# Refining a nanobody against a Streptomyces peptidase inhibitor

The target, a peptidase inhibitor from Streptomyces: MRSFVRAAVTLMLTAGAVLATGAGAQAGTSDTQDAQDTYAGCRSGYVCIYPGASWNGNRPEATYYRYGVYNLNNQIGTHRVFNNQTGGATVQLCTGYDGVGCGEKIAPWSYRDVNLTPINSIRLAP

The starting nanobody, numbered sequentially along its chain: DVQLVESGGGLVQPGGSLRLSCAASGFEFSAYAMGWFRQAPGKEREFIGAIRPNGRNTYYAVSEKGRFTISRDNSKNTLYLQMNSLRPEDTAVYYCAAADFPKGPLKATAWDYWGQGTLVTVSS

Co-folded model of the target and the binder:
Amino acid sequence: MRSFVRAAVTLMLTAGAVLATGAGAQAGTSDTQDAQDTYAGCRSGYVCIYPGASWNGNRPEATYYRYGVYNLNNQIGTHRVFNNQTGGATVQLCTGYDGVGCGEKIAPWSYRDVNLTPINSIRLAP
Amino acid sequence: DVQLVESGGGLVQPGGSLRLSCAASGFEFSAYAMGWFRQAPGKEREFIGAIRPNGRNTYYAVSEKGRFTISRDNSKNTLYLQMNSLRPEDTAVYYCAAADFPKGPLKATAWDYWGQGTLVTVSS
């Protein structure tokens, strides 16, 4: 649900402390404006992983920002992997550690509900 | 209740430019992602690009490679597509679409609302 933050930013009426609380839209910084493209608790530019095949009440259990490879620790069963990156950036799920054996690229603004049990790393790339 | 109405299509010569508009009503425009698709005769609907609700983030199909620019004006509830350097292969019906969050914007099934389309013909 984005209506609280959206309304505040769209109307430009926010008392908006520019501080990150509620992703305030005041006297904006780049971070403040990017909060408007947050979905399900996943900020713009991020890849987020959720427990189960759900948004988990808009609370991801892991988030990733910098491009690169990240090894996963004992992710068992189905998780939602959400690519909220910008600029055409992708994420791949890899069966080996250290980015070995990566599958198809997940495009921006998309998610997959996948069994992460055999997945041991992910790769974020431009 | 929801309406998306494209306009601005027509006949244009190769190398020319055209600006399409999509007027939206019946929903909170500023809360929706918007996108453009096109469909040439005998082909499947093809994704062109999308723009996030605040207008700051866009994503384009690789095939467009800088010839098309998507923008939106949330104060006018209007989505735009600026097309430059038009080629005969750009001839198609162009559609706007809306979703509060598309599941992979490349697929038509990710979009909740659609316009009726506007025809663009690029021919000398």

Every structure here is a computed model of target and binder, and every outcome is predicted rather than measured.

## 1. Position 53

Problem: What happens on changing the binder's proline 53 to tryptophan, in the CDR2 loop?

Solution: The variant scores below the starting design, which stays. Pro53 only grazes target Arg6 and Asp37, and with tryptophan the binder cannot be placed reliably. The large ring may be hard to accommodate.

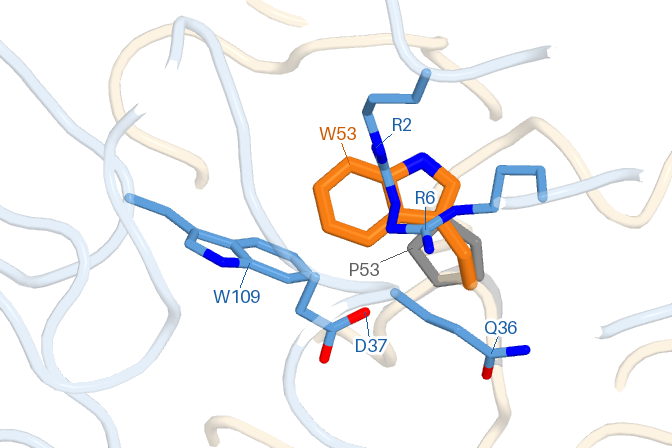
Proline 53 to tryptophan, overlaid on the earlier pose, with the old side chain gray, the new one orange and target residues including Arg6 and Asp37 blue. In every panel, a dashed line is a polar contact in that particular model; the discussion ignores those that don't recur across predictions.

## 2. Position 52

Problem: How does arginine 52 to asparagine, also in CDR2, fare?

Solution: It is inferior by the score and is dropped. Arg52 forms a salt bridge with target Asp37, lies against target Trp109, and hydrogen-bonds to target Asn84 and the Gln85 backbone. The variant's pose is uncertain, but a short, neutral asparagine probably cannot span those partners.

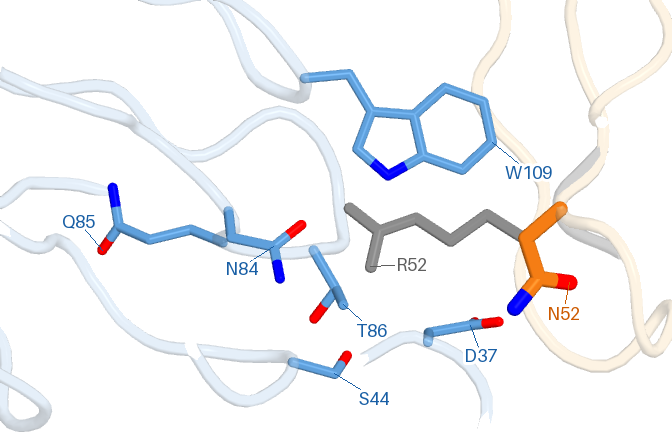
Arginine 52 to asparagine, overlaid on the earlier pose, with target Asp37, Asn84, Gln85 and Trp109.

## 3. Positions 52 and 59

Problem: What about arginine 52 to lysine with tyrosine 59 to glutamine, both in CDR2?

Solution: The pair scores below the starting design and is set aside, with no dependable pose. Lysine keeps the charge but lacks arginine's flat, hydrogen-bonding head, while glutamine removes a ring that rests on target Gly88 and Pro108. Either loss could matter.

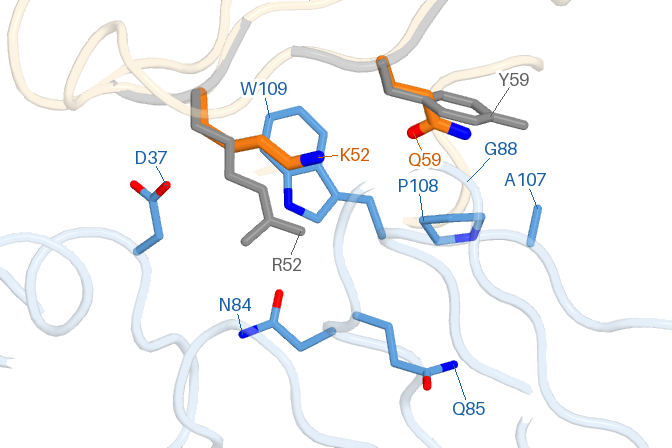
Arginine 52 to lysine and tyrosine 59 to glutamine, overlaid on the earlier pose, with target Asp37, Gly88 and Pro108.

## 4. Position 101

Problem: In CDR3, what does phenylalanine 101 to glutamate do?

Solution: This replacement is superior by the score and gives the best design so far. Phe101 sits against target Tyr39, Trp109 and Tyr111, whereas Glu101 only brushes target Tyr39, Trp55 and Tyr111. Binder Pro102 gains a backbone-to-backbone hydrogen bond with target Tyr111, while binder Asn54 loses its bond to the target's Gln33 backbone. Removing the ring may let CDR3 settle along the target's strand.

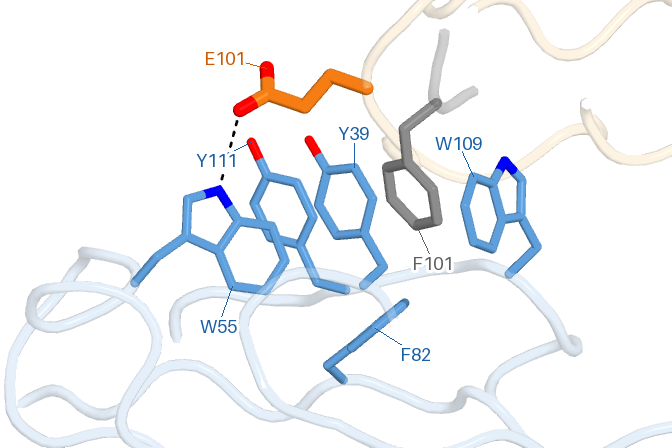
Phenylalanine 101 to glutamate, with target Tyr39, Trp55, Trp109 and Tyr111.

## 5. Positions 52 and 58

Problem: With Glu101 carried forward, what follows from arginine 52 to glycine and threonine 58 to isoleucine in CDR2?

Solution: The result scores far below the best design so far and is discarded. Glycine strips away the side chain that reaches target Asn84, Gln85 and Trp109, while Thr58 has no consistent target contact. The lost arginine is the likelier cause, though the replacements are not separated and the new pose is unclear.

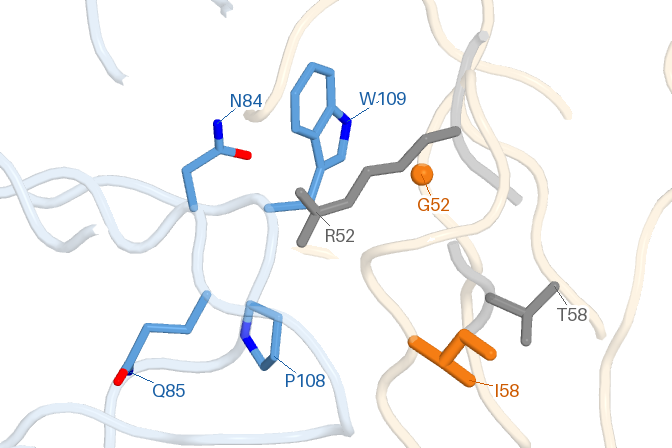
Arginine 52 to glycine and threonine 58 to isoleucine, with target Asn84, Gln85 and Trp109.

## 6. Positions 52 and 53

Problem: How does CDR2 respond to arginine 52 to tyrosine plus proline 53 to arginine?

Solution: The score is about level, and neither replacement is kept. Tyr52 still leans on target Trp109 but loses the hydrogen bonds to target Asn84 and Gln85. Where Pro53 only skims that tryptophan, Arg53 bonds to the backbone of target Thr38, so a gain may offset a loss.

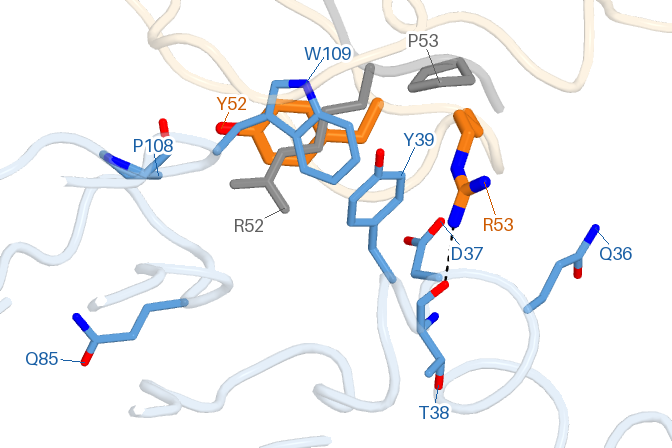
Arginine 52 to tyrosine and proline 53 to arginine, with target Thr38, Gln85 and Trp109.

## 7. Positions 57 and 103

Problem: What comes of asparagine 57 to serine in CDR2 with lysine 103 to glycine in CDR3?

Solution: The pair is far inferior by the score and is dropped. Asn57 hydrogen-bonds to target Asp37 and rests against target Thr86, while Lys103 lightly touches target Trp109 and Tyr111. No trustworthy pose emerges, but serine may fall short of the aspartate, or glycine may loosen CDR3.

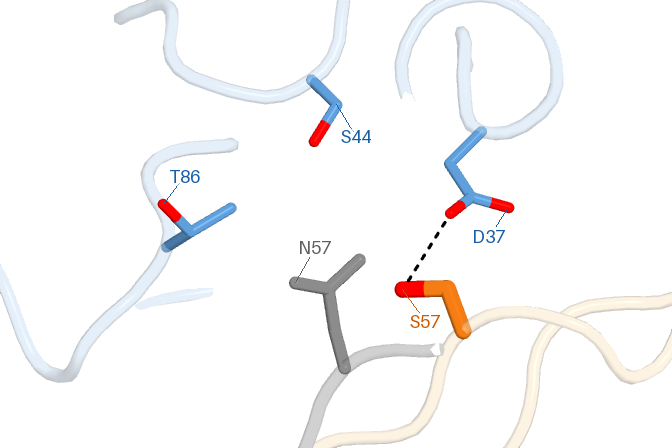
Asparagine 57 to serine, with target Asp37, Ser44 and Thr86.

## 8. Positions 100 and 102

Problem: Within CDR3, what is the effect of aspartate 100 to arginine and proline 102 to threonine?

Solution: This variant scores below the best design so far and is not kept. Asp100 hardly meets target Tyr39, but Pro102 nestles among target Tyr39, Trp55, Phe82 and Trp109. The new contacts are uncertain. Proline's nonpolar ring plausibly suits that aromatic cluster better than threonine does, though the charge reversal could also contribute.

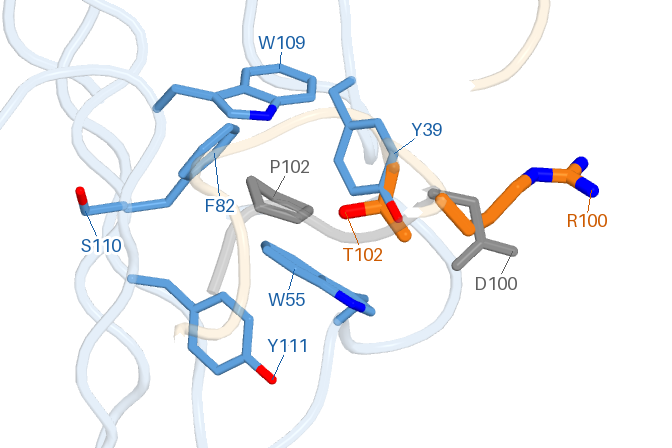
Aspartate 100 to arginine and proline 102 to threonine, overlaid on the earlier pose, with target Tyr39, Trp55, Phe82 and Trp109.

## 9. Positions 58 and 102

Problem: And threonine 58 to histidine in CDR2, with proline 102 to isoleucine in CDR3?

Solution: These score far below the best design so far and are discarded, leaving no clear pose. Thr58 has no lasting contact to lose, which points tentatively to position 102. Isoleucine is nonpolar too, so proline's shape and rigidity may be what fits the cluster and aligns the backbone with target Tyr111.

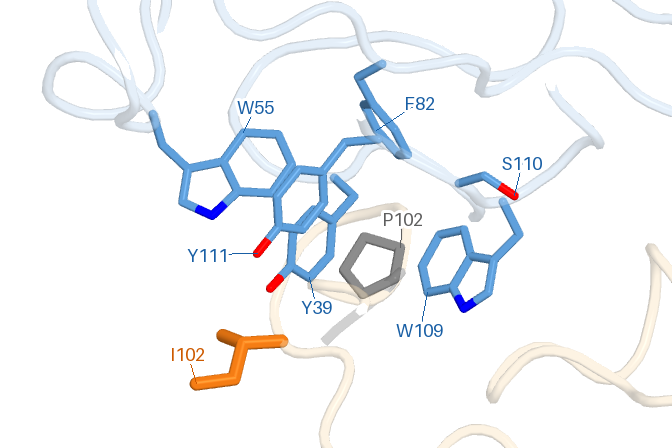
Proline 102 to isoleucine, overlaid on the earlier pose, with target Trp55, Phe82, Trp109 and Tyr111.

## 10. Positions 101 and 104

Problem: How do glutamate 101 to arginine and glycine 104 to alanine work together in CDR3?

Solution: By the score they are far inferior, and neither stays. Glu101 makes only light contact, while Gly104 shares a backbone hydrogen bond with target Trp109. The variant cannot be positioned with confidence. An added methyl might disturb that bond, or the long, positive arginine might be unwelcome.

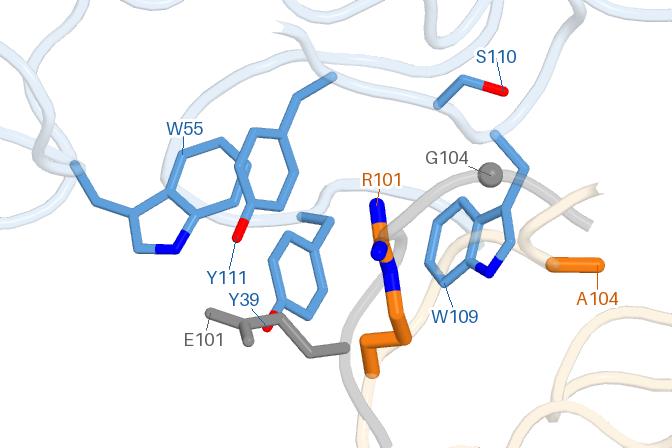
Glutamate 101 to arginine and glycine 104 to alanine, overlaid on the earlier pose, with target Tyr39, Trp109 and Tyr111.

## 11. Positions 101 and 105

Problem: What about glutamate 101 to aspartate with proline 105 to glycine, again in CDR3?

Solution: The combination scores below the best design so far and is dropped. Pro105 merely skirts target Pro108, Trp109 and Ser110, and aspartate preserves the charge at lightly engaged position 101. With no reliable new pose, contacts do not explain the result.

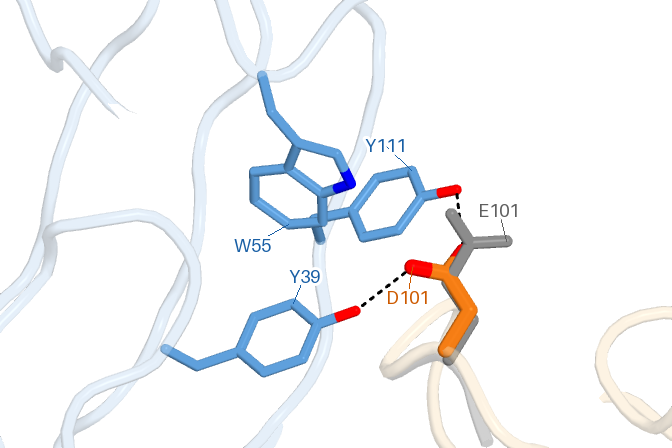
Glutamate 101 to aspartate, with target Tyr39, Trp55 and Tyr111.

## 12. Position 59

Problem: What does tyrosine 59 to arginine do in CDR2?

Solution: It is far inferior by the score, so tyrosine stays. Tyr59 covers target Gly88, Ala107 and Pro108. Arginine's placement is unresolved, but this small, uncharged patch probably suits a flat ring better than a flexible, charged chain.

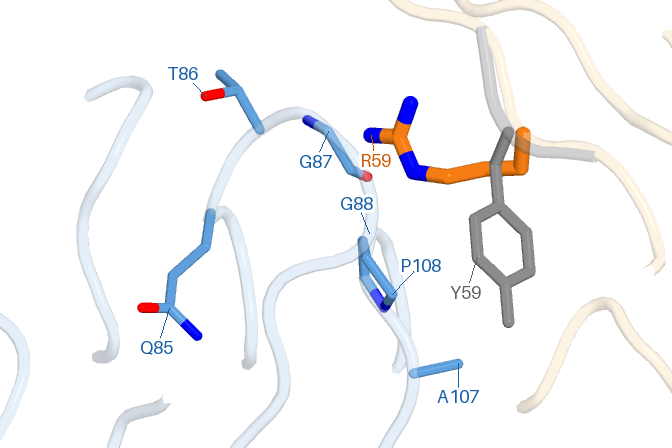
Tyrosine 59 to arginine, overlaid on the earlier pose, with target Gly88, Ala107 and Pro108.

## 13. Positions 33 and 53

Problem: How does alanine 33 to valine in CDR1 fare alongside proline 53 to arginine in CDR2?

Solution: The pair scores above the best design so far, and both carry forward. Val33, like alanine, lies against target Trp109. Arg53 trades proline's faint contact for packing against target Gln36 and hydrogen bonds to the target's Gln36 and Thr38 backbones. Binder Arg52 switches its backbone partner from target Gln85 to Asp37, and binder Pro102 adds packing against target Tyr111. Valine's extra bulk or arginine's reach could be responsible.

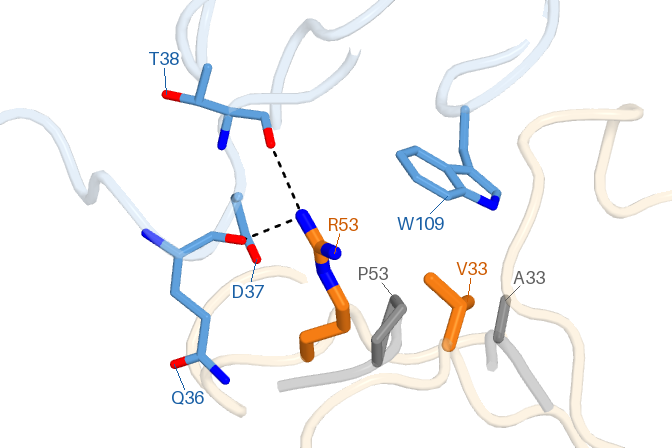
Alanine 33 to valine and proline 53 to arginine, with target Gln36, Thr38 and Trp109.

## 14. Positions 53 and 54

Problem: What follows from arginine 53 to valine and asparagine 54 to serine in CDR2?

Solution: The variant is far superior by the score and becomes the best design so far. Val53 gives up arginine's hydrogen bonds but stays against target Gln36. Ser54, like asparagine, touches that glutamine and hydrogen-bonds to target Asp37, and it adds a bond to Asp37 from its own backbone. Binder Arg52 also gains packing against that aspartate. Smaller side chains may let the loop sit closer, though neither replacement can be credited alone.

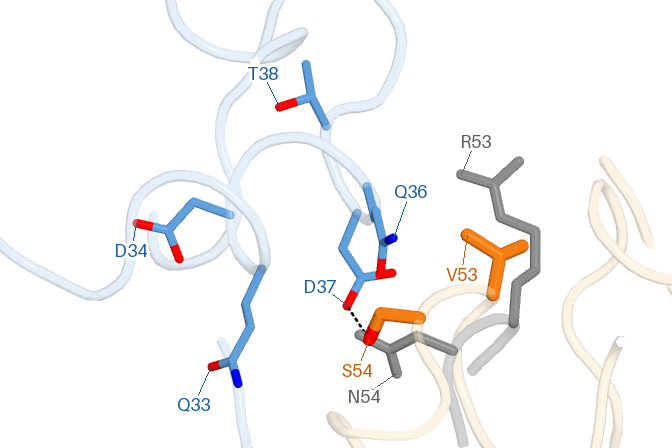
Arginine 53 to valine and asparagine 54 to serine, with target Gln36, Asp37 and Thr38.

## 15. Position 52

Problem: What does arginine 52 to tyrosine do on its own in CDR2?

Solution: It scores below the best design so far, and arginine stays. Tyr52 keeps the packing against target Asp37 and Trp109 and bonds to the target's Gln85 backbone, but loses the hydrogen bonds to target Asn84 and the Asp37 backbone. A hydroxyl seems only a partial substitute for arginine's head, a shortfall that Arg53 may have masked in round 6.

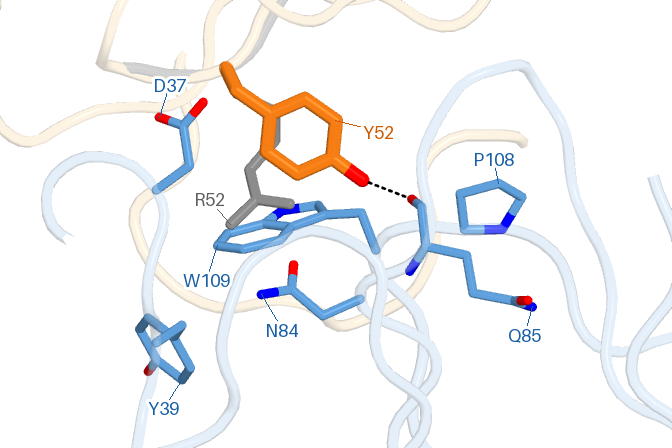
Arginine 52 to tyrosine, with target Asp37, Asn84, Gln85 and Trp109.

## What this target wants from a binder

The best design overall comes from round 14 and scores far above the start: DVQLVESGGGLVQPGGSLRLSCAASGFEFSAYVMGWFRQAPGKEREFIGAIRVSGRNTYYAVSEKGRFTISRDNSKNTLYLQMNSLRPEDTAVYYCAAADEPKGPLKATAWDYWGQGTLVTVSS

It carries Val33, Val53, Ser54 and Glu101, and its interface is predicted with confidence.

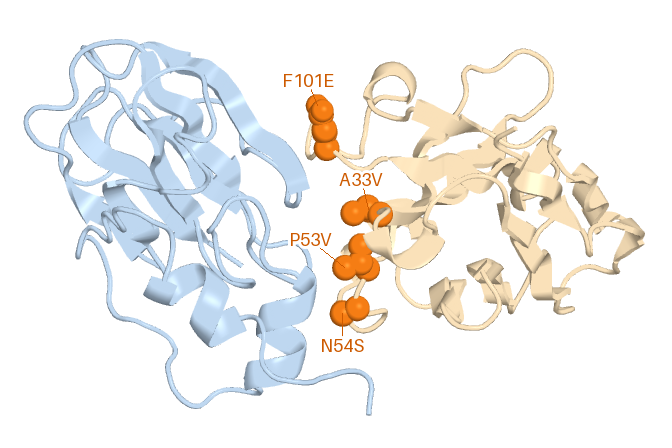
The final complex, with the target pale blue, the binder pale orange and side chains that differ from the start as orange spheres.

The predictions favor a binder that surrounds target Trp109 and engages the neighboring Gln36 and Asp37. In CDR3, that means proline at 102 in the aromatic cluster and glycine at 104, with their backbones bonded to target Tyr111 and Trp109. Glutamate is preferred to phenylalanine at 101, despite making less contact. From CDR1, a small nonpolar residue such as Val33 flanks target Trp109.

In CDR2, the predictions favor arginine at 52 to link target Asp37, Asn84 and Trp109, and the compact Val53 and Ser54 pair against the target's helix. Tyr59 supplies a ring over target Gly88, Ala107 and Pro108. Binder Arg56 and Asn57 rest on target Gln33 and Thr86, though neither is tested alone.

The clearest things to avoid are replacing Arg52, tryptophan at 53 and arginine at 59. Changes to binder positions 102 through 105 also look unfavorable, although that evidence comes entirely from paired replacements.